# Mutating a minibinder against a Spo0A C-terminal domain protein

The target was a Bacillota protein containing the C-terminal domain of sporulation initiation factor Spo0A. Its binding site combined a largely polar helical patch with a more hydrophobic helix near the end of the chain.

Target sequence: MLSREKVEAVLFKMGMPANVKGFGYIVDCVLILEKDSKIKTTYLYFKVAQQNGTTGQRVERAIRHAFDIVRSCRGDYDVVNHYIGFINCANSPSLSMLTMKIREEALEVPEPQPEKKEENVITGITEDRLLELMRQAYTEFWADMIIRLKK

Starting binder, 83 residues in three helices: SSAYFKREAINFLAFAQRGLRRILAVARPEHQREAEQLIARARFLGRRARDHYGEDPDDNELFRENLGQFLIDLRPFLRRVAQ

A model of the two together, with the target as the first chain:
Amino acid sequence: MLSREKVEAVLFKMGMPANVKGFGYIVDCVLILEKDSKIKTTYLYFKVAQQNGTTGQRVERAIRHAFDIVRSCRGDYDVVNHYIGFINCANSPSLSMLTMKIREEALEVPEPQPEKKEENVITGITEDRLLELMRQAYTEFWADMIIRLKK
Amino acid sequence: SSAYFKREAINFLAFAQRGLRRILAVARPEHQREAEQLIARARFLGRRARDHYGEDPDDNELFRENLGQFLIDLRPFLRRVAQ
């Protein structure tokens, strides 16, 4: 039987911020899936939505956003790949894989967990600023290619 | 416009994947893992740009933040490999 604290610790290890709505929703989903692995995804979101005074659509979006954060920048690649992977990034397979991996670890001797490194979260960045940054990155790729061709 | 940005982001992320794969092919051992991770992130972000970047402000804002973080991580890596 999985505890809430164990699930939360794994999400922290993946680099998921505790203050995003999806954090709690993912914990709730994993605890439900542990007890009923064949539950339909829409009903899973409905149950979590009722527990949290929201809608299944908002639950789905918040979970997707939380997983996107760790897949995009926040976590150790190896940890994220171990628990949810990068092949199928939809919520349902991510939640299923996460639940399976945590359950497997609950049956094994616990390993020491490393302390997380927190990365700064970018907020409010504009499309125009991103276009400028991408243009600069194009230049850096081009410069690297020219250097390598001269070797 | 947001349609222009979306197209440019998709194009950049495809270009970045190709550039990073060329770097990976000749990378010293200390750079190989980071190149692989950046490739995976670029592929993921490219799928999100195609599938989710649109008129929903919350989805758009999250994508911009994640792309920004990718660029913050990418550029120092490119400088390190160039040395």
């Amino acid at each position: 039987m999985l505890s809430r604290e164990k699930v939360e610790a794994v999400l922290f290890k993946m680099g998921m911020p505790a203050n995003v709505k999806g954090f709690g929703y993912i914990v709730d989903c994993v605890l439900i899936l542990e007890k009923d692995s064949k539950i339909k995804t829409t009903y899973l979101y409905f149950k979590v939505a009722q527990q949290n005074g929201t809608t299944g659509q908002r639950v789905e979006r918040a979970i997707r956003h939380a997983f996107d954060i760790v897949r995009s920048c926040r976590g150790d690649y190896d940890v994220v790949n171990h628990y949810i992977g990068f092949i199928n990034c939809a919520n349902s397979p991510s939640l299923s894989m996460l639940t399976m991996k945590i359950r497997e670890e609950a049956l094994e001797v616990p390993e020491p967990q490393p302390e997380k490194k927190e990365e700064n979260v970018i907020t409010g960045i504009t499309e125009d600023r991103l276009l400028e940054l991408m243009r600069q990155a194009y230049t850096e790729f081009w410069a690297d290619m020219i250097i390598r061709l001269k070797k | 416009s947001s349609a222009y940005f979306k197209r440019e982001a998709i194009n950049f992320l495809a270009f970045a994947q190709r550039g990073l794969r060329r770097i990976l092919a000749v990378a010293r051992p200390e750079h190989q893992r980071e190149a692989e991770q950046l490739i995976a992130r670029a592929r993921f972000l490219g799928r999100r740009a195609r599938d989710h970047y649109g008129e929903d402000p919350d989805d758009n804002e999250l994508f911009r933040e994640n792309l920004g973080q990718f660029l913050i991580d990418l550029r120092p890596f490119l400088r390190r490999v160039a040395q």

Binder helix 2 and the start of helix 3 faced the polar patch, around target R61 to C73. Helices 1 and 3 lay against target E127 to D144. Below, target residues are always labelled as such, and all others belong to the binder.

All structures and changes in binding were computed, and none was checked by experiment. Each step was compared with the template, the best design up to that point.

## Step 1: R48W/R75I

This pair came out ahead in the prediction and became the template. In helix 2, R48 had formed a salt bridge with target D68, whereas W48 hydrogen-bonded to target H65 and lay against target I69. In helix 3, I75 gave up arginine's polar bonds to target Q136 and E140 but still touched both, and reached target A137. Either exchange of charge for nonpolar packing may have helped.

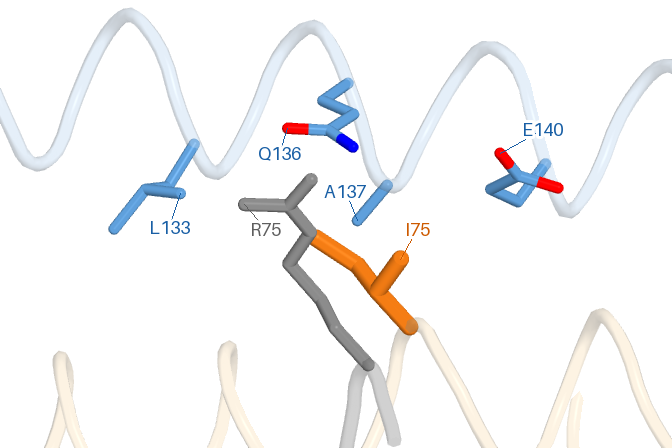
R75I, with the old side chain gray, the new one orange, and target L133, Q136, A137 and E140 blue. In every panel, a dashed line is a polar contact in that particular model; the text follows the consensus of the predictions, so the two can differ.

## Step 2: F44G/H52Y

The predicted gain was large, and both mutations were carried forward. F44 had rested on target D68, I69, S72 and C73, while G44 made just a backbone hydrogen bond to target S72. Y52 kept histidine's packing against target R61 and H65, adding hydrogen bonds to target R64 and the backbone of target H65. Glycine may have let helix 2 settle closer, and tyrosine offered longer reach.

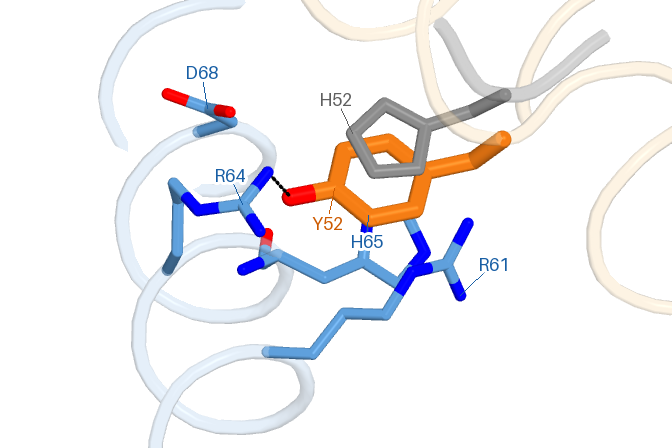
H52Y beside target R61, R64, H65 and D68.

## Step 3: Y52H/L78F

The calculation strongly disfavored this pair. H52 lost tyrosine's hydrogen bonds. In helix 3, F78 touched target E140 and F141 as leucine had, but L20 and L74 lost contact with target F141. Either the missing bonds or crowding by the new ring could have been responsible.

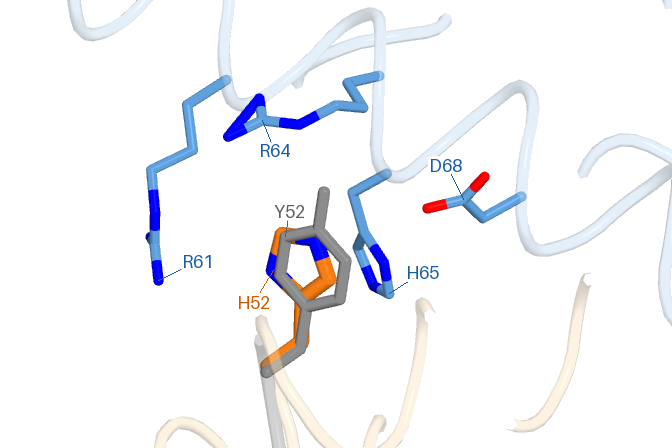
Y52H with target R61, R64, H65 and D68.

## Step 4: D59N/V81H

This variant ranked far worse. Early in helix 3, N59 retained aspartate's hydrogen bond to target H65. At the far end, V81 had only grazed the target, while H81 bonded to target R148. These contacts did not explain the loss.

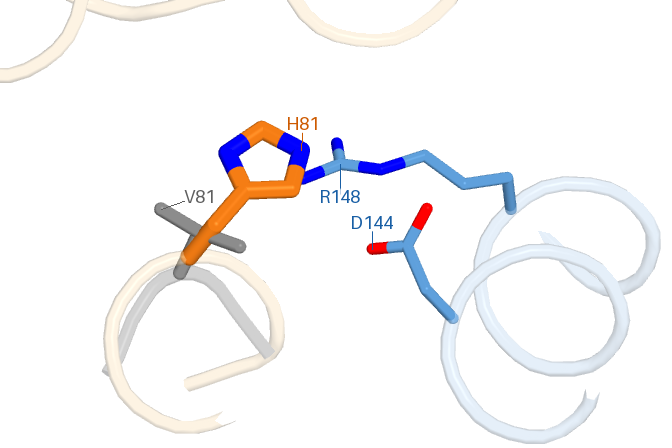
V81H near target D144 and R148.

## Step 5: F12Y/Q37S

The prediction hardly moved, so the template stayed. In helix 1, Y12 kept phenylalanine's contacts with target M134, A137 and Y138 but lost target F141. In helix 2, S37 touched target Y77 as glutamine had, so most packing survived.

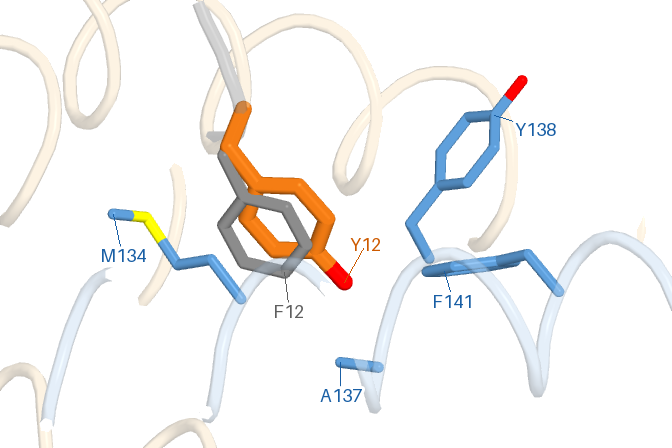
F12Y among target M134, A137, Y138 and F141.

## Step 6: G44N/D51S

A large predicted loss followed. N44 kept the backbone bond to target S72 and placed a side chain against target R71 and S72. S51 kept its backbone bond to target R61 but lost aspartate's salt bridge with target R64. Added bulk and lost charge on helix 2 were both plausible causes.

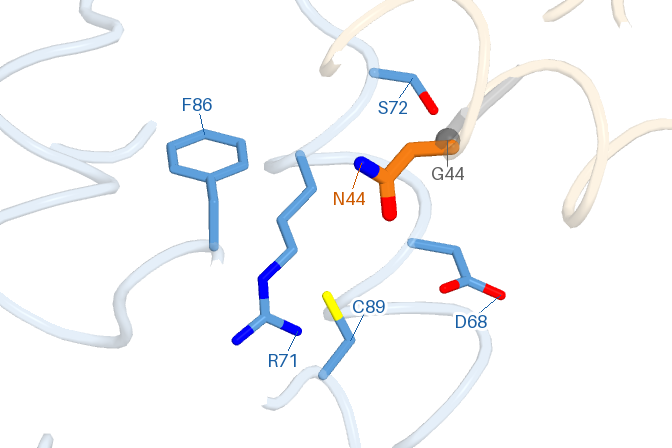
G44N with target D68, R71, S72, F86 and C89.

## Step 7: A40H/N66D

The predicted effect was positive, making this the new template. In helix 2, A40 had touched target F86, whereas H40 bonded to the backbone of target R71 and leaned on target S72. In helix 3, D66 replaced a hydrogen bond to target N120 with a salt bridge to target R74. Both suited this polar surface, though their contributions could not be separated.

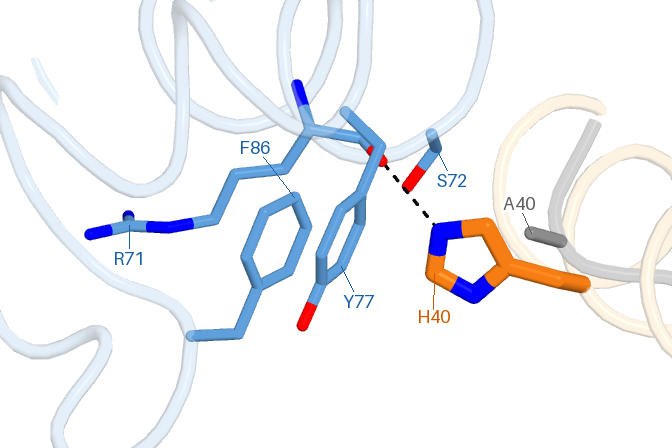
A40H near target R71, S72, Y77 and F86.

## Step 8: H40I/Y52H

These mutations came out far behind in the prediction. I40 could not make histidine's side-chain bond to target R71, and H52 had no stable contact where tyrosine had held target R61 and H65. The modelled binder shifted, bringing W48 to target T42, Y43 and F46, which suggested that helix 2 had lost its anchoring.

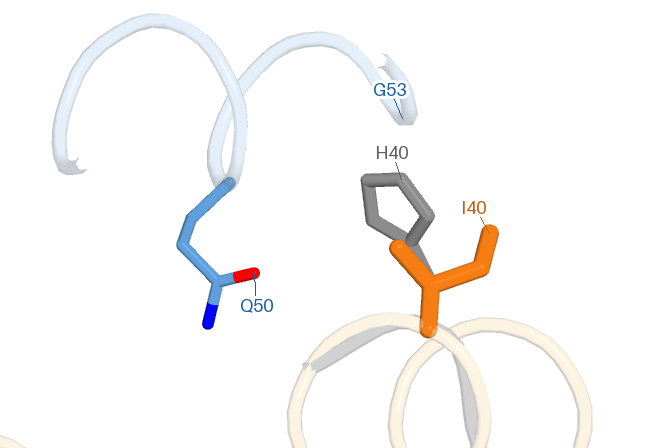
H40I near target Q50 and G53, with the old binder overlaid on the new pose.

## Step 9: F5L/Y52H

The predicted effect was strongly negative. In helix 1, L5 kept phenylalanine's contacts with target E127, L130 and L131 but fell short of target M134. H52 again let go of target R61 and H65, so both parts of the interface may have been weakened.

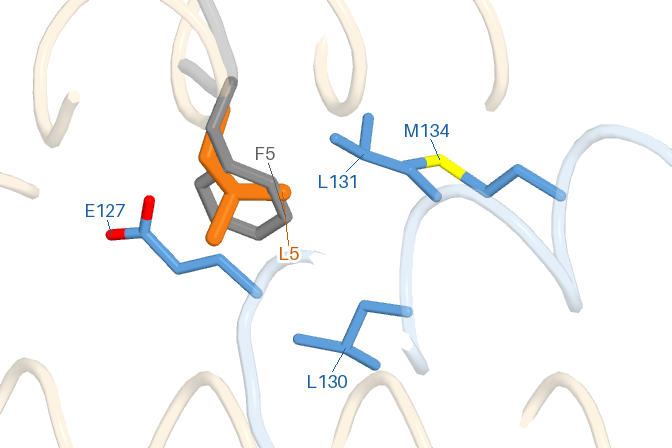
F5L with target E127, L130, L131 and M134, the old binder superimposed on the new pose.

## Step 10: G44F/Q69R

This pair ranked worse. F44 put a ring back against target D68, I69, S72 and C73, which glycine had only skimmed, and H40 lost its bond to target R71. In helix 3, R69 traded contact with target V121 for target I122 and sat near the positive target R74. Crowding or repulsion could have accounted for the result.

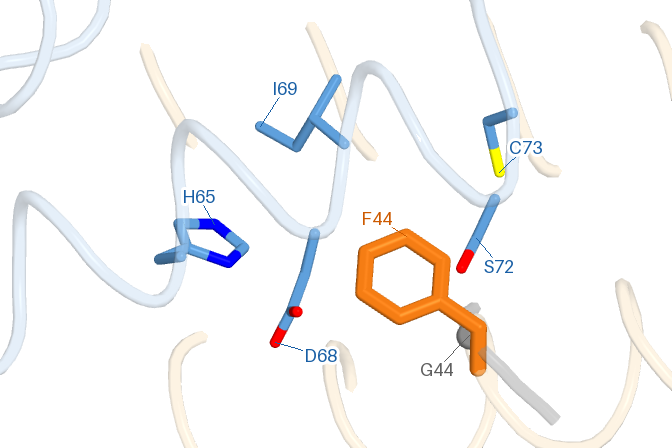
G44F against target H65, D68, I69, S72 and C73.

## Step 11: W48I/R64L

The calculation disfavored these mutations. I48 touched target D68 and I69 but lacked tryptophan's hydrogen bond to target H65. In binder helix 3, L64 still met target L130 but lost arginine's bond to the backbone of target I125. Nonpolar contact apparently did not replace those bonds.

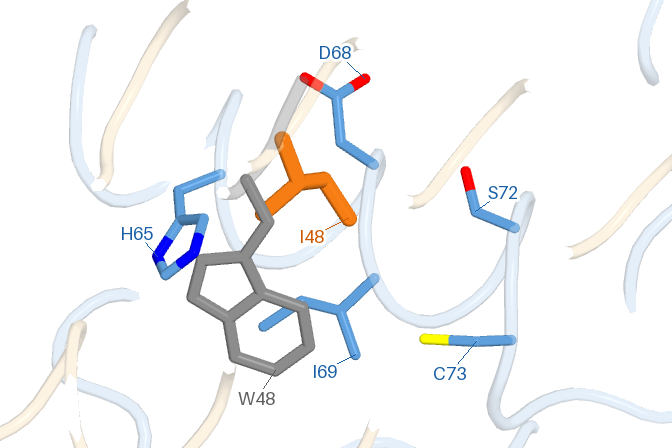
W48I beside target H65, D68, I69, S72 and C73.

## Step 12: S2D/F15I

The ranking was essentially unchanged, and neither mutation was kept. D2 replaced serine's hydrogen bond to target E127 with a nearby like charge. I15 held target Y138 but lost phenylalanine's contact with target F141. Both lost helix 1 contacts seemed dispensable.

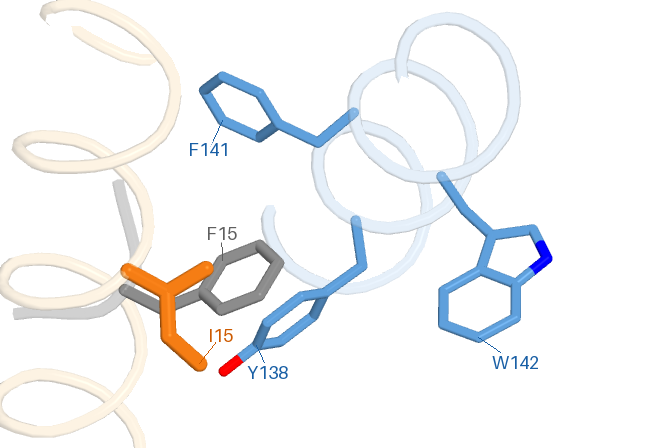
F15I with target Y138, F141 and W142.

## Step 13: Q37R/A82F

This variant came out about level and was not adopted. Neither glutamine nor arginine at position 37 made a lasting contact. At the tip of helix 3, F82 rested on target A143 and D144, where alanine had hardly reached, with no evident benefit.

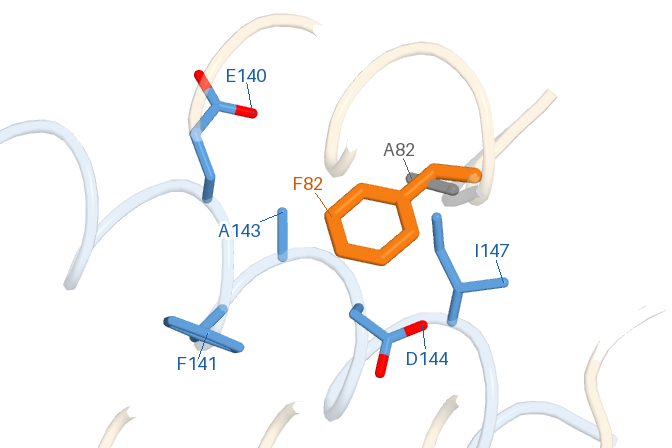
A82F near target E140, F141, A143, D144 and I147.

## Step 14: F15T/R22F

The predicted effect was neutral, leaving the template in place. T15 kept target Y138 but lost target F141. Further along helix 1, R22 had brushed target M145, whereas F22 lay against target R148. The changes may have been minor or may have cancelled.

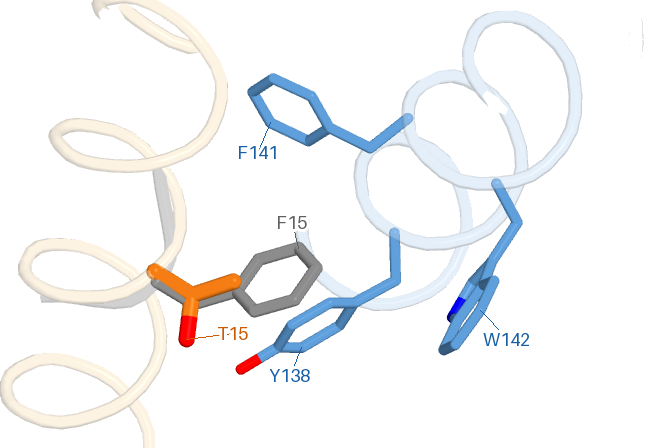
F15T beside target Y138, F141 and W142.

## Step 15: F15I/D59Q

The pair brought a large predicted loss. I15 again lost target F141, but that had been tolerated in step 12, so suspicion fell on Q59. Like N59 earlier, it still bonded to target H65 but lacked aspartate's charge, hinting that the carboxylate itself mattered.

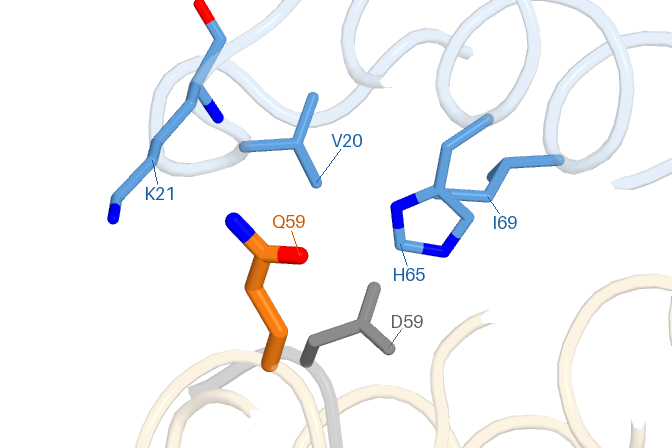
D59Q with target V20, K21, H65 and I69.

## Step 16: H40F/G44N

This combination ranked far worse. F40 touched target R71 and S72 without histidine's hydrogen bond. N44 bonded to target S72, which glycine had only grazed, while R47 lost its own bond there. The added side chain may have disturbed the seating of helix 2.

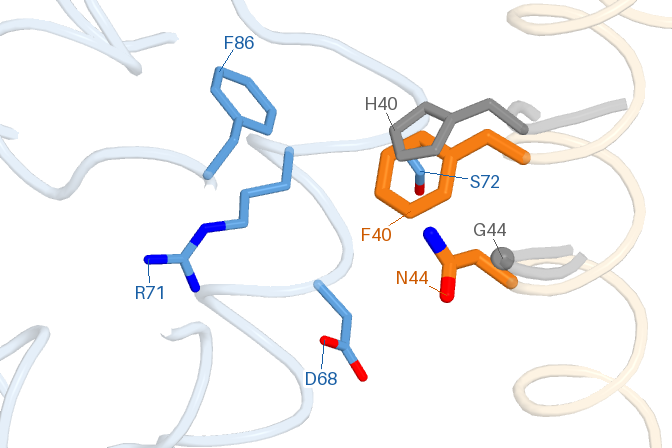
H40F/G44N near target D68, R71, S72 and F86.

## Step 17: A9F/W48H

The calculation showed no clear preference, so the template stood. H48 preserved tryptophan's bond to target H65 and contact with target I69, though not target C73. In helix 1, F9 reached much further than alanine, to target E127, L130 and M134. F5 lost the latter two, suggesting that packing was merely redistributed.

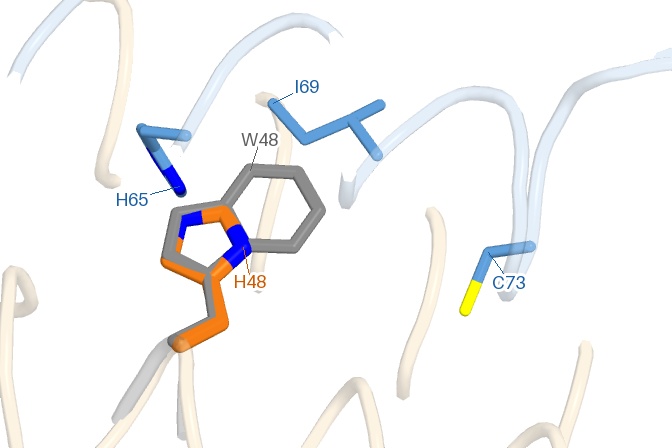
W48H against target H65, I69 and C73.

## Step 18: F5R/N11I

This design fell behind in the prediction. R5 gained a salt bridge with target E127 but gave up the ring's contacts with target L130 and M134. Position 11 scarcely reached target Y138 before or after, making lost hydrophobic packing the likelier cause.

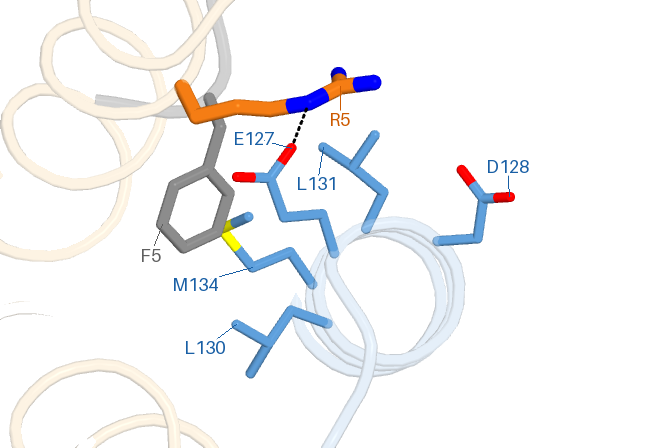
F5R among target E127, D128, L130, L131 and M134.

## Step 19: K6R/Q69R

Neither a gain nor a loss was predicted, and the pair was not kept. In helix 1, position 6 had no stable target contact as lysine or arginine. R69 exchanged contact with target V121 for a bond to the backbone of target N120. Its tolerance here pointed toward G44F as the problem in step 10.

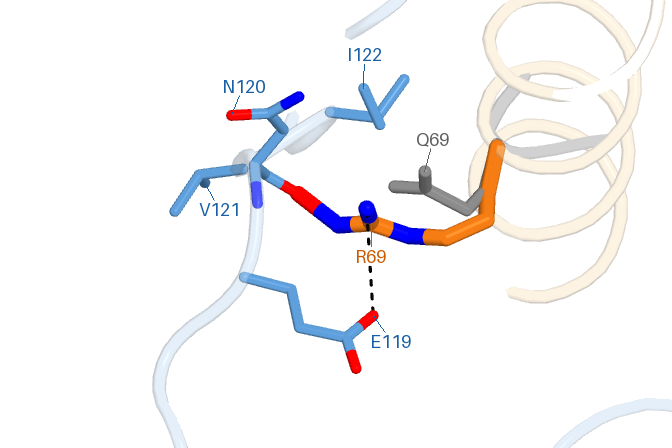
Q69R beside target E119, N120, V121 and I122.

## The final design

The best design was the template from step 7, carrying A40H/F44G/R48W/H52Y/N66D/R75I. It ranked far better than the start, and its interface was predicted with confidence.

Final sequence: SSAYFKREAINFLAFAQRGLRRILAVARPEHQREAEQLIHRARGLGRWARDYYGEDPDDNELFREDLGQFLIDLIPFLRRVAQ

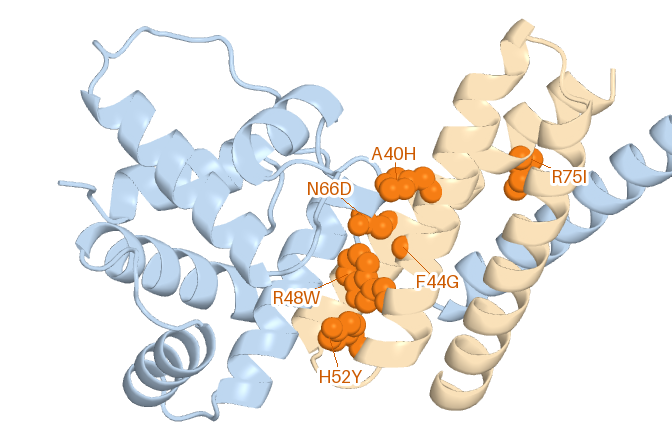
The final complex, with the target pale blue, the binder pale orange and side chains that differ from the start as orange spheres.

## What this target wants from a binder

At the polar patch, the predictions favored hydrogen-bonding rings on helix 2: H40 for target R71, tryptophan or histidine at 48 for target H65, and Y52 for target R61 and H65. They also favored glycine at 44 and aspartate at 59 and 66. Because mutations came in pairs, these preferences remained inferences, best supported at positions 44, 52 and 59.

Along the hydrophobic helix, the favored design used F5 to cover target L130, L131 and M134, with further nonpolar packing from F12, L71, I75 and L78. Binder R64 secured the backbone of nearby target I125, while position 15 tolerated smaller side chains.

The calculation disfavored designs with histidine at 52, phenylalanine or asparagine at 44, a neutral amide at 59, bulky nonpolar residues at 40, or no ring at 5. Extra contacts at the rim, from positions 22, 81 and 82, came with no predicted gain.